# Designing a minibinder against an IS200/IS605 family transposase

This site posed two chemical problems at once: an exposed strand edge whose backbone offered hydrogen bonds, and an adjoining surface where aromatic rings lay among histidines and arginines. The target was an IS200/IS605 family transposase from Bacteroidota, and the 63-residue starting minibinder met it mainly with its second helix and second strand. All structures and binding outcomes here were predictions, with no experimental measurements behind them.

Target sequence: MIHSFVRNYLHITWSSKERIKVFNSFRVRISVKNFILEKTKEIQIPVLSVNVQSEHIHLLVDLPSDICLADFVQKVKGSSSYWINQERLVDGRFSWQRGYGAFSVSASQLEIVKSYIINQDSHHKIKSFEEEYNEWKNNYGFFDD

Starting binder: MKYEVSVKDDDGNEIELSPEIERRMQKLQESRDEEAFILAHMLFDDLLEEFPDENFTVTMRKV

A script chose the swaps and applied each set to the baseline, the best design up to that point. Swapped residues always belonged to the binder, and the residues they touched to the target.

## Trial 1: E49D+T57V

Binder Glu49 only grazed target Arg19, while Thr57 rested on Tyr100. The predicted effect of E49D+T57V on binding was favorable, and both swaps were kept. Asp49 formed a salt bridge with Arg19, and Val57 stayed on Tyr100. The shorter acid may have placed its charge better, and valine may have suited the ring, but neither was tested alone.

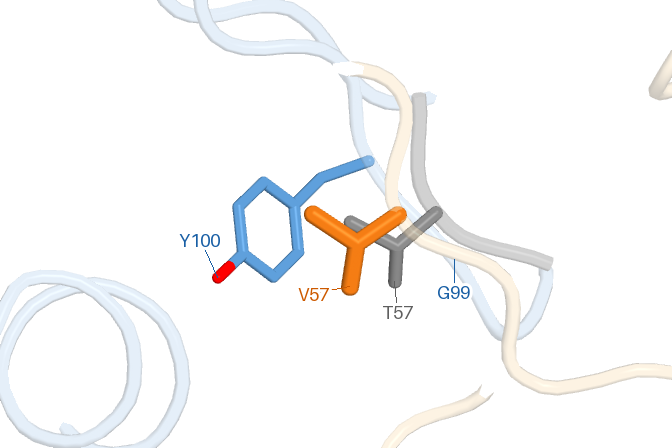
T57V beside target Gly99 and Tyr100, with the old side chain gray, the new one orange and target residues blue. Only one of the repeated predictions is pictured each time, with dashes for its possible hydrogen bonds; some don't hold up in repeat predictions, and the text doesn't count them.

## Trial 2: A40Y

Ala40, on the binder's second helix, lay against target Phe103. Versus the baseline, A40Y was predicted to bind worse and was dropped. No reliable pose emerged, though a phenol ring plausibly overfilled a space that suited a methyl group.

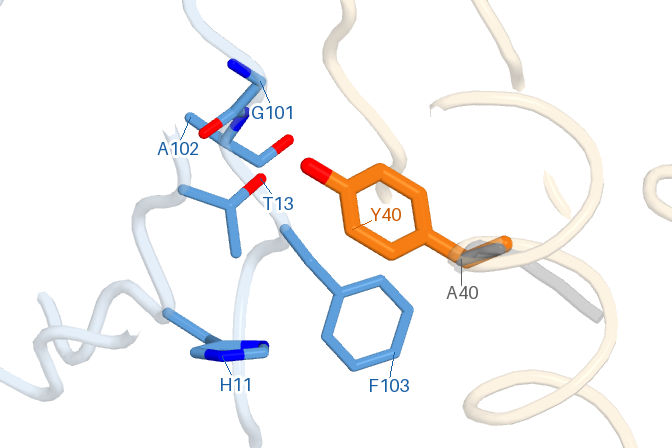
A40Y near target His11, Thr13 and Phe103.

## Trial 3: F37Y+L39I+F51L+V58A

Binder Phe37 touched Phe103, Val105, Gln109 and Val113, Leu39 touched Tyr133, and Phe51 brushed Gln97. Val58 lay on Phe103 and paired its backbone with Tyr100 and Ala102. Together, the swaps gave a looser predicted binder than the baseline and were discarded. The complex could not be modelled confidently, so contacts could not identify the cause.

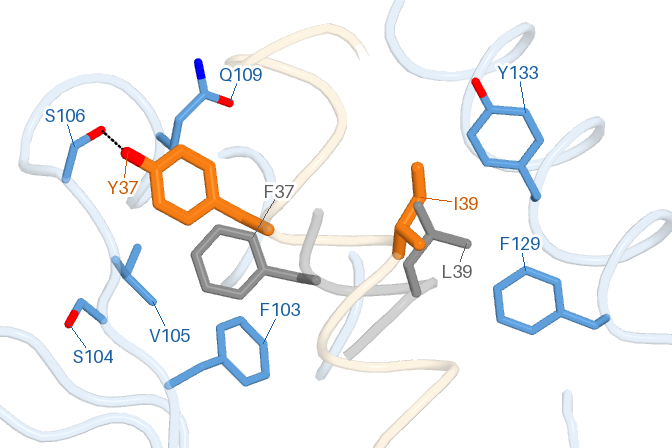
F37Y+L39I near target Phe103, Val105, Gln109 and Tyr133.

## Trial 4: H41N+M60A

Binder His41 hydrogen-bonded to target His58 and touched Tyr116 and Phe129, while Met60, on the strand, leaned on Phe103. The computed effect of H41N+M60A on binding was about neutral, so the baseline stood. Asn41 hydrogen-bonded to His11 and His58, and Ala60 kept the backbone pairing with Ala102 and Ser104 but left Phe103. New polar contacts may have offset the lost packing.

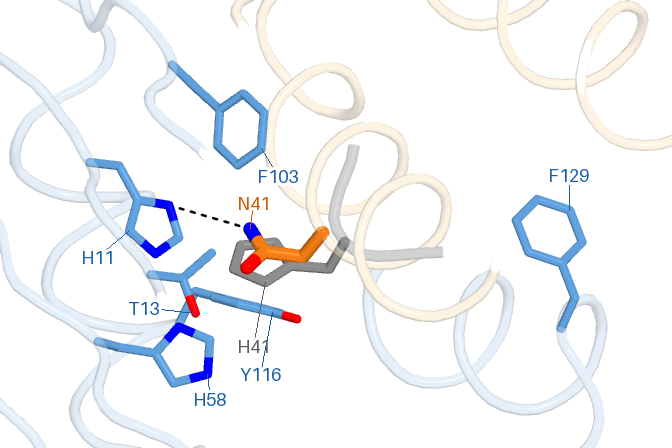
H41N among target His11, His58, Tyr116 and Phe129.

## Trial 5: L39M+V58P

Binder Leu39 sat against Tyr133, and Val58 joined the target's strand at Tyr100 and Ala102. Compared with the baseline, L39M+V58P was predicted to bind far worse and was rejected. It gave no dependable pose. Proline lacks the amide hydrogen that strand pairing uses, making V58P the likelier cause, although it was not isolated.

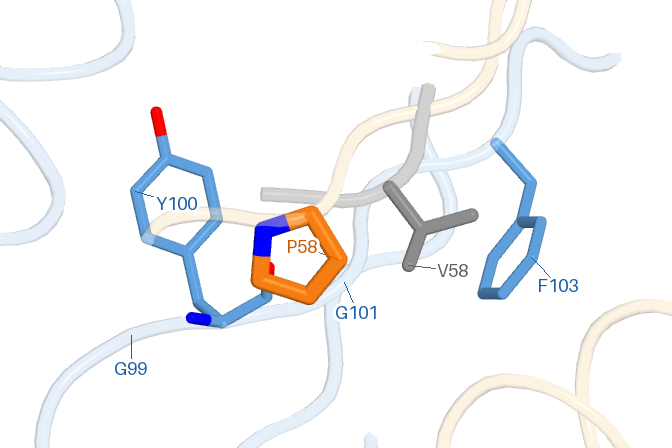
V58P beside target Tyr100, Gly101 and Phe103.

## Trial 6: R32P+F37M

Arg32, in a binder loop, touched Phe142 and formed a salt bridge with Asp145, while Phe37 occupied the patch around Phe103 and Val113. The resulting binder was predicted to be about as tight as the baseline, and neither swap was kept. Pro32 made no lasting contact, and Met37 reached His11, Phe103 and Tyr116. Either the salt bridge mattered little or methionine made up for it.

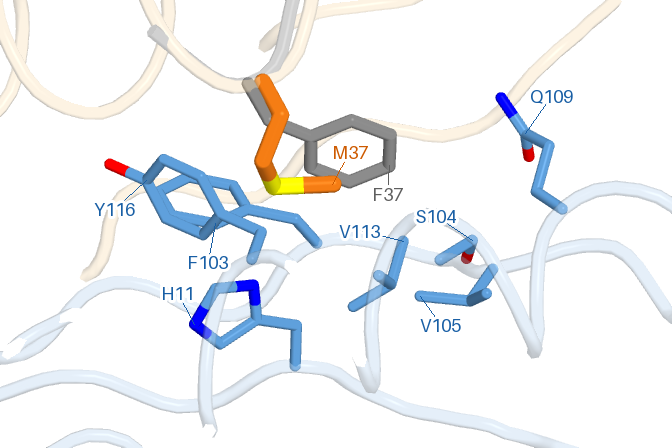
F37M among target His11, Phe103, Val113 and Tyr116.

## Trial 7: V58L

Binder Val58 paired with the backbone of Tyr100 and Ala102, its side chain meeting Phe103. The modelled effect of V58L on binding was favorable, and it entered the baseline. Leu58 had the same partners, so the contacts alone did not explain the gain. Its longer side chain perhaps filled the space beside Phe103 more fully.

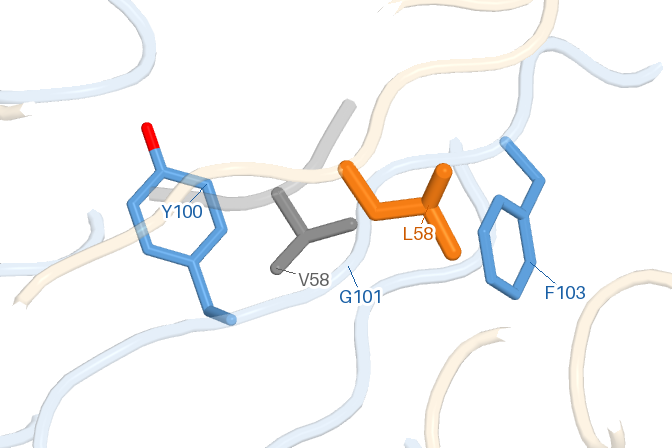
V58L next to target Tyr100, Gly101 and Phe103.

## Trial 8: H41E+T59S

Binder His41 lay among His11, His58 and Tyr116, hydrogen-bonding to His58, while Thr59 skimmed Ala102. Versus the baseline, H41E+T59S was predicted to bind better, and both swaps were carried forward. Glu41 kept the bond to His58, and Ser59 remained peripheral. A carboxylate may have been a better acceptor in this polar pocket, though a contribution from serine could not be excluded.

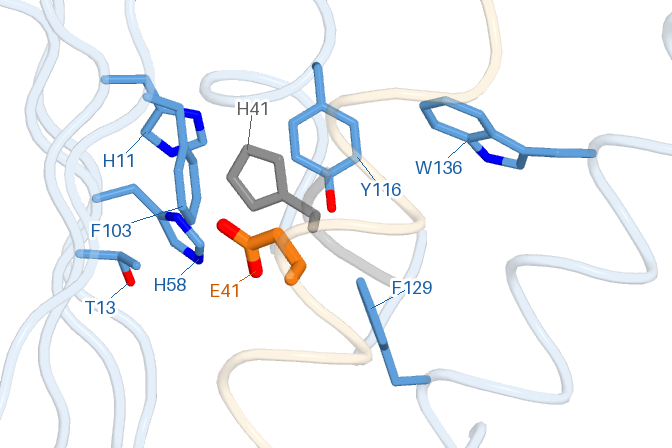
H41E among target His11, His58 and Tyr116.

## Trial 9: F37M+I38P+F51L+N55D

On the binder's helix, Phe37 touched Phe103, Val105, Gln109 and Val113, and Ile38 touched Tyr116 and Trp136. In the following loop, Phe51 had no regular partner, while Asn55 met Arg98 and hydrogen-bonded to the Gly99 backbone. These swaps yielded a tighter predicted binder, which became the baseline.

Met37 settled against His11, Phe103, Val113 and Tyr116, and Pro38 against Tyr116 and Phe129. Leu51 stayed off the target, Asp55 kept the Gly99 bond, and binder Tyr3 lost a hydrogen bond to Gln109. Flexible methionine may have fitted the patch better, and proline was perhaps tolerable early in the helix, but no single swap could be credited.

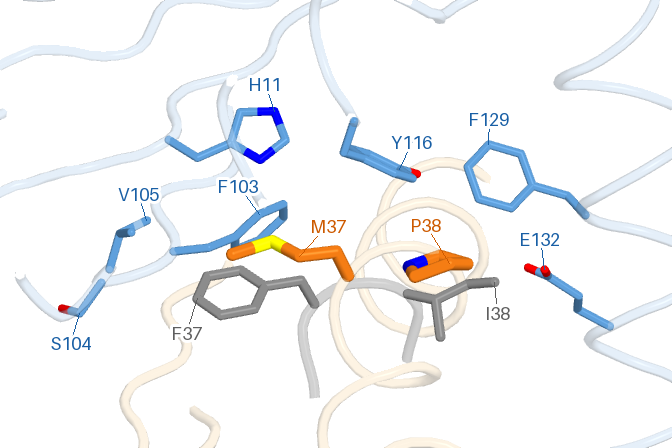
F37M+I38P near target His11, Phe103, Tyr116 and Phe129.

## Trial 10: R23M

Arg23, on the binder's first helix, had no persistent contact with the target. The predicted effect of R23M on binding was essentially nil, and it was not kept. Met23 found no partner either, which probably explained the indifference.

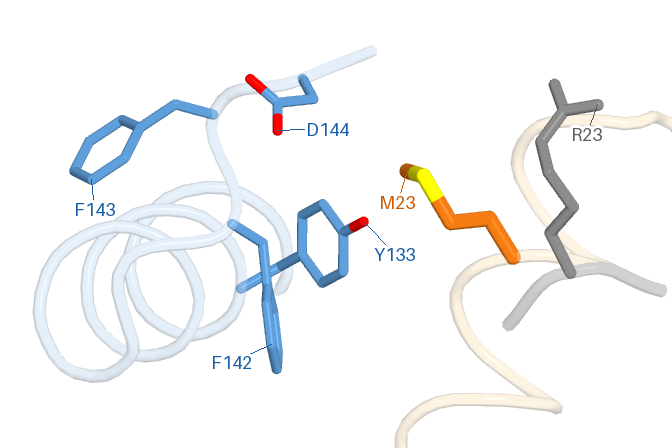
R23M shown with target Tyr133, Phe142 and Phe143.

## Trial 11: E41F+M42P

Binder Glu41 hydrogen-bonded to His11, His58 and Tyr116 and formed a salt bridge with Lys125, while Met42 rested on Phe129. Against the baseline, E41F+M42P was expected to bind far worse and was discarded. The pose shifted, Phe41 touched only Tyr116, Pro42 had no stable contact, and binder Pro38 left Tyr116. Losing the polar network and placing proline mid-helix could each have contributed.

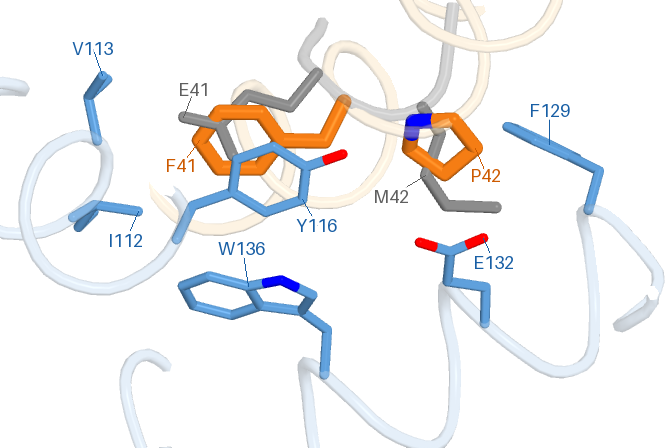
E41F+M42P near target Tyr116, Phe129 and Trp136, with the old binder laid onto the new pose.

## Trial 12: F44L+L48F

Binder Phe44 covered Thr13, Trp14, Gly99, Tyr100 and Gly101, and Leu48, one helical turn along, touched Arg19 and Gln97. The exchange produced a tighter predicted binder than the baseline and was adopted.

In a shifted pose, Leu44 retained Thr13, Tyr100 and Gly101, while Phe48 spread over Trp14, Ser15, Gln97 and Gly99. Binder Asp55 gained a salt bridge with Arg98, although binder Glu41 lost its hydrogen bonds to His11 and His58, and binder Asp45 lost one to His56. The ring may have found more room at position 48, with leucine making way for it.

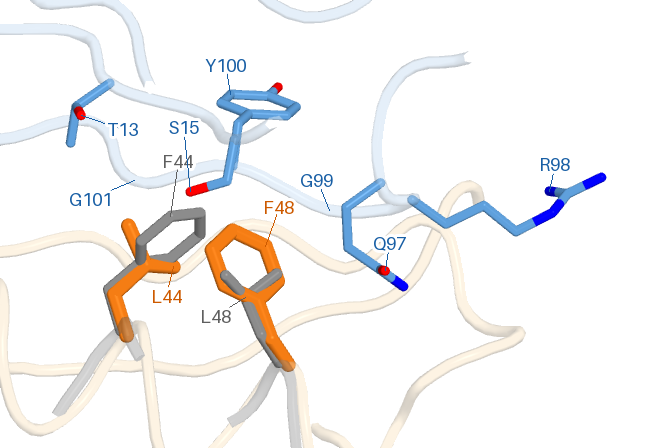
F44L+L48F near target Thr13, Ser15, Gln97 and Tyr100.

## Trial 13: E41N+L44F+P52L+S59T

Binder Glu41 hydrogen-bonded to Tyr116, Leu44 lay on Thr13, Tyr100 and Gly101, the Pro52 backbone bonded to Gln97, and Ser59 grazed Ala102. The computed effect on binding was strongly unfavorable, and the baseline stood. Asn41 and Leu52 lacked those hydrogen bonds. Phe44 regained Trp14, but binder Phe48 and Phe56 both stopped packing against Gly99, with Phe48 now touching Glu18 and Arg19. The rings at 44 and 48 may have competed for space, compounding the lost bonds.

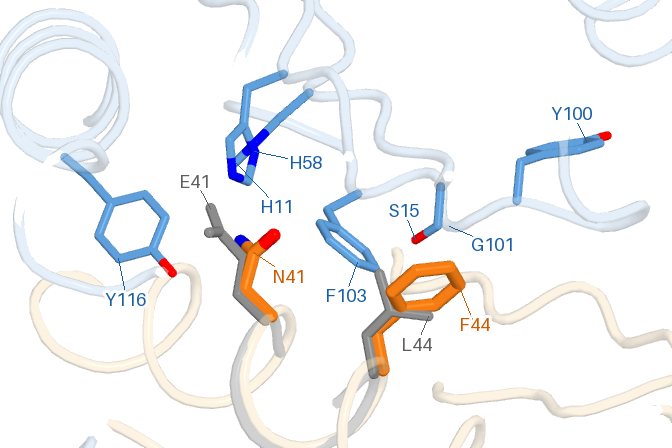
E41N+L44F near target His58, Tyr100 and Tyr116, with the old binder laid onto the new pose.

## Trial 14: L44Y

Binder Leu44 sat against Thr13, Tyr100 and Gly101. Versus the baseline, L44Y was predicted to bind far worse and was dropped. No trustworthy pose resulted. Since phenylalanine had fitted here earlier, the likely problems were crowding beside binder Phe48, burial of a hydroxyl, or both.

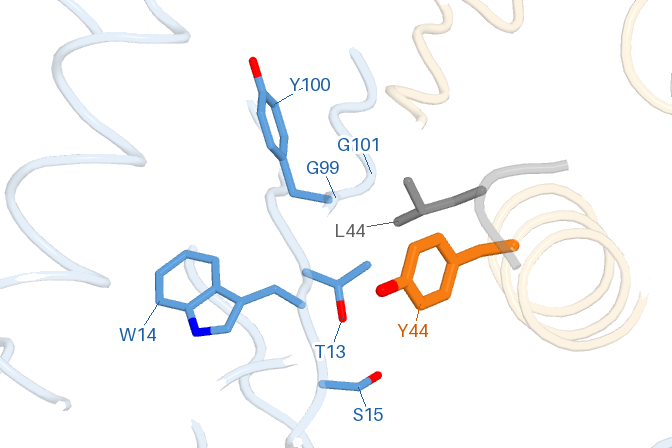
L44Y near target Thr13, Trp14, Tyr100 and Gly101.

## Trial 15: L58F

Binder Leu58 touched Phe103 and paired with Tyr100 and Ala102. L58F gave a binder modelled as roughly as tight as the baseline, so leucine stayed. Phe58 preserved those contacts, while binder Arg24 and Lys27 reached Trp136 and binder Pro38 reached Phe129. The position apparently had room for a ring, but the added contacts brought no clear predicted benefit.

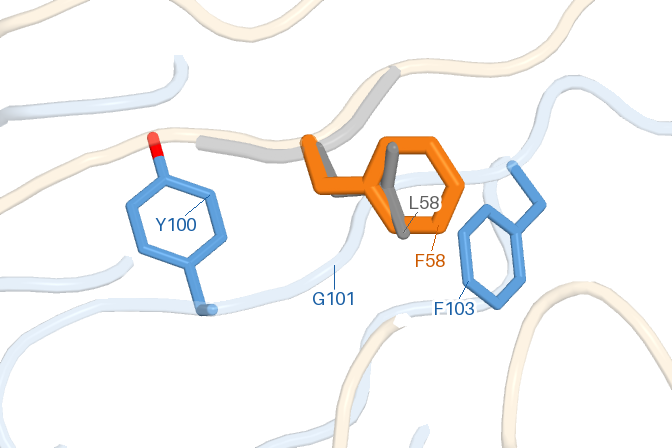
L58F beside target Tyr100, Gly101 and Phe103, with the old binder laid onto the new pose.

## Trial 16: E41Q+L44K+V57P+L58I

Binder Glu41 bonded to Tyr116, Leu44 and Val57 both touched Tyr100, and Leu58 paired with the target's strand. The predicted effect on binding was strongly unfavorable, and none of the swaps was kept. The pose was too uncertain to read. Burying lysine's charge and distorting the strand with proline were plausible causes, though neither was isolated.

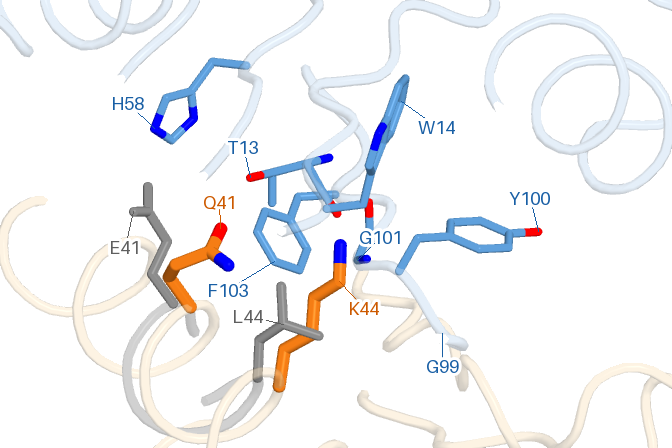
E41Q+L44K near target Thr13, His58 and Tyr100, with the variant laid onto the earlier design's pose.

## The resulting design

The best design came from trial 12 and carried F37M+I38P+H41E+F44L+L48F+E49D+F51L+N55D+T57V+V58L+T59S. It was predicted to bind far better than the starting design, with a confidently modelled interface.

Final binder: MKYEVSVKDDDGNEIELSPEIERRMQKLQESRDEEAMPLAEMLLDDLFDELPDEDFVLSMRKV

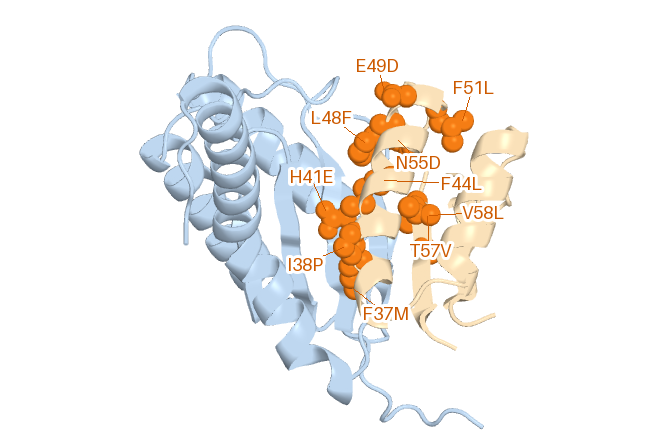
The whole final complex, with the target pale blue, the binder pale orange and side chains that differ from the start as orange spheres.

## What the target wanted

The predictions favored a binder strand whose Phe56, Leu58 and Met60 paired with the backbone of target Tyr100, Ala102 and Ser104. At position 58, leucine outperformed valine, and phenylalanine did about as well as leucine.

On the binder's helix, they favored a hydrophobic residue at 37 and a small one at 40 against target Phe103, glutamate at 41 toward target Tyr116, and leucine at 44 combined with phenylalanine at 48. Aspartates at 45 and 49 complemented target Arg19, and another at 55 met target Arg98. Most of these preferences came from grouped swaps.

The clearest things to avoid were tyrosine at 40 and, with binder Phe48 present, tyrosine at 44. Proline at 42, 57 or 58, phenylalanine at 41 and lysine at 44 also warranted caution, as each appeared only in a combination predicted to bind far worse.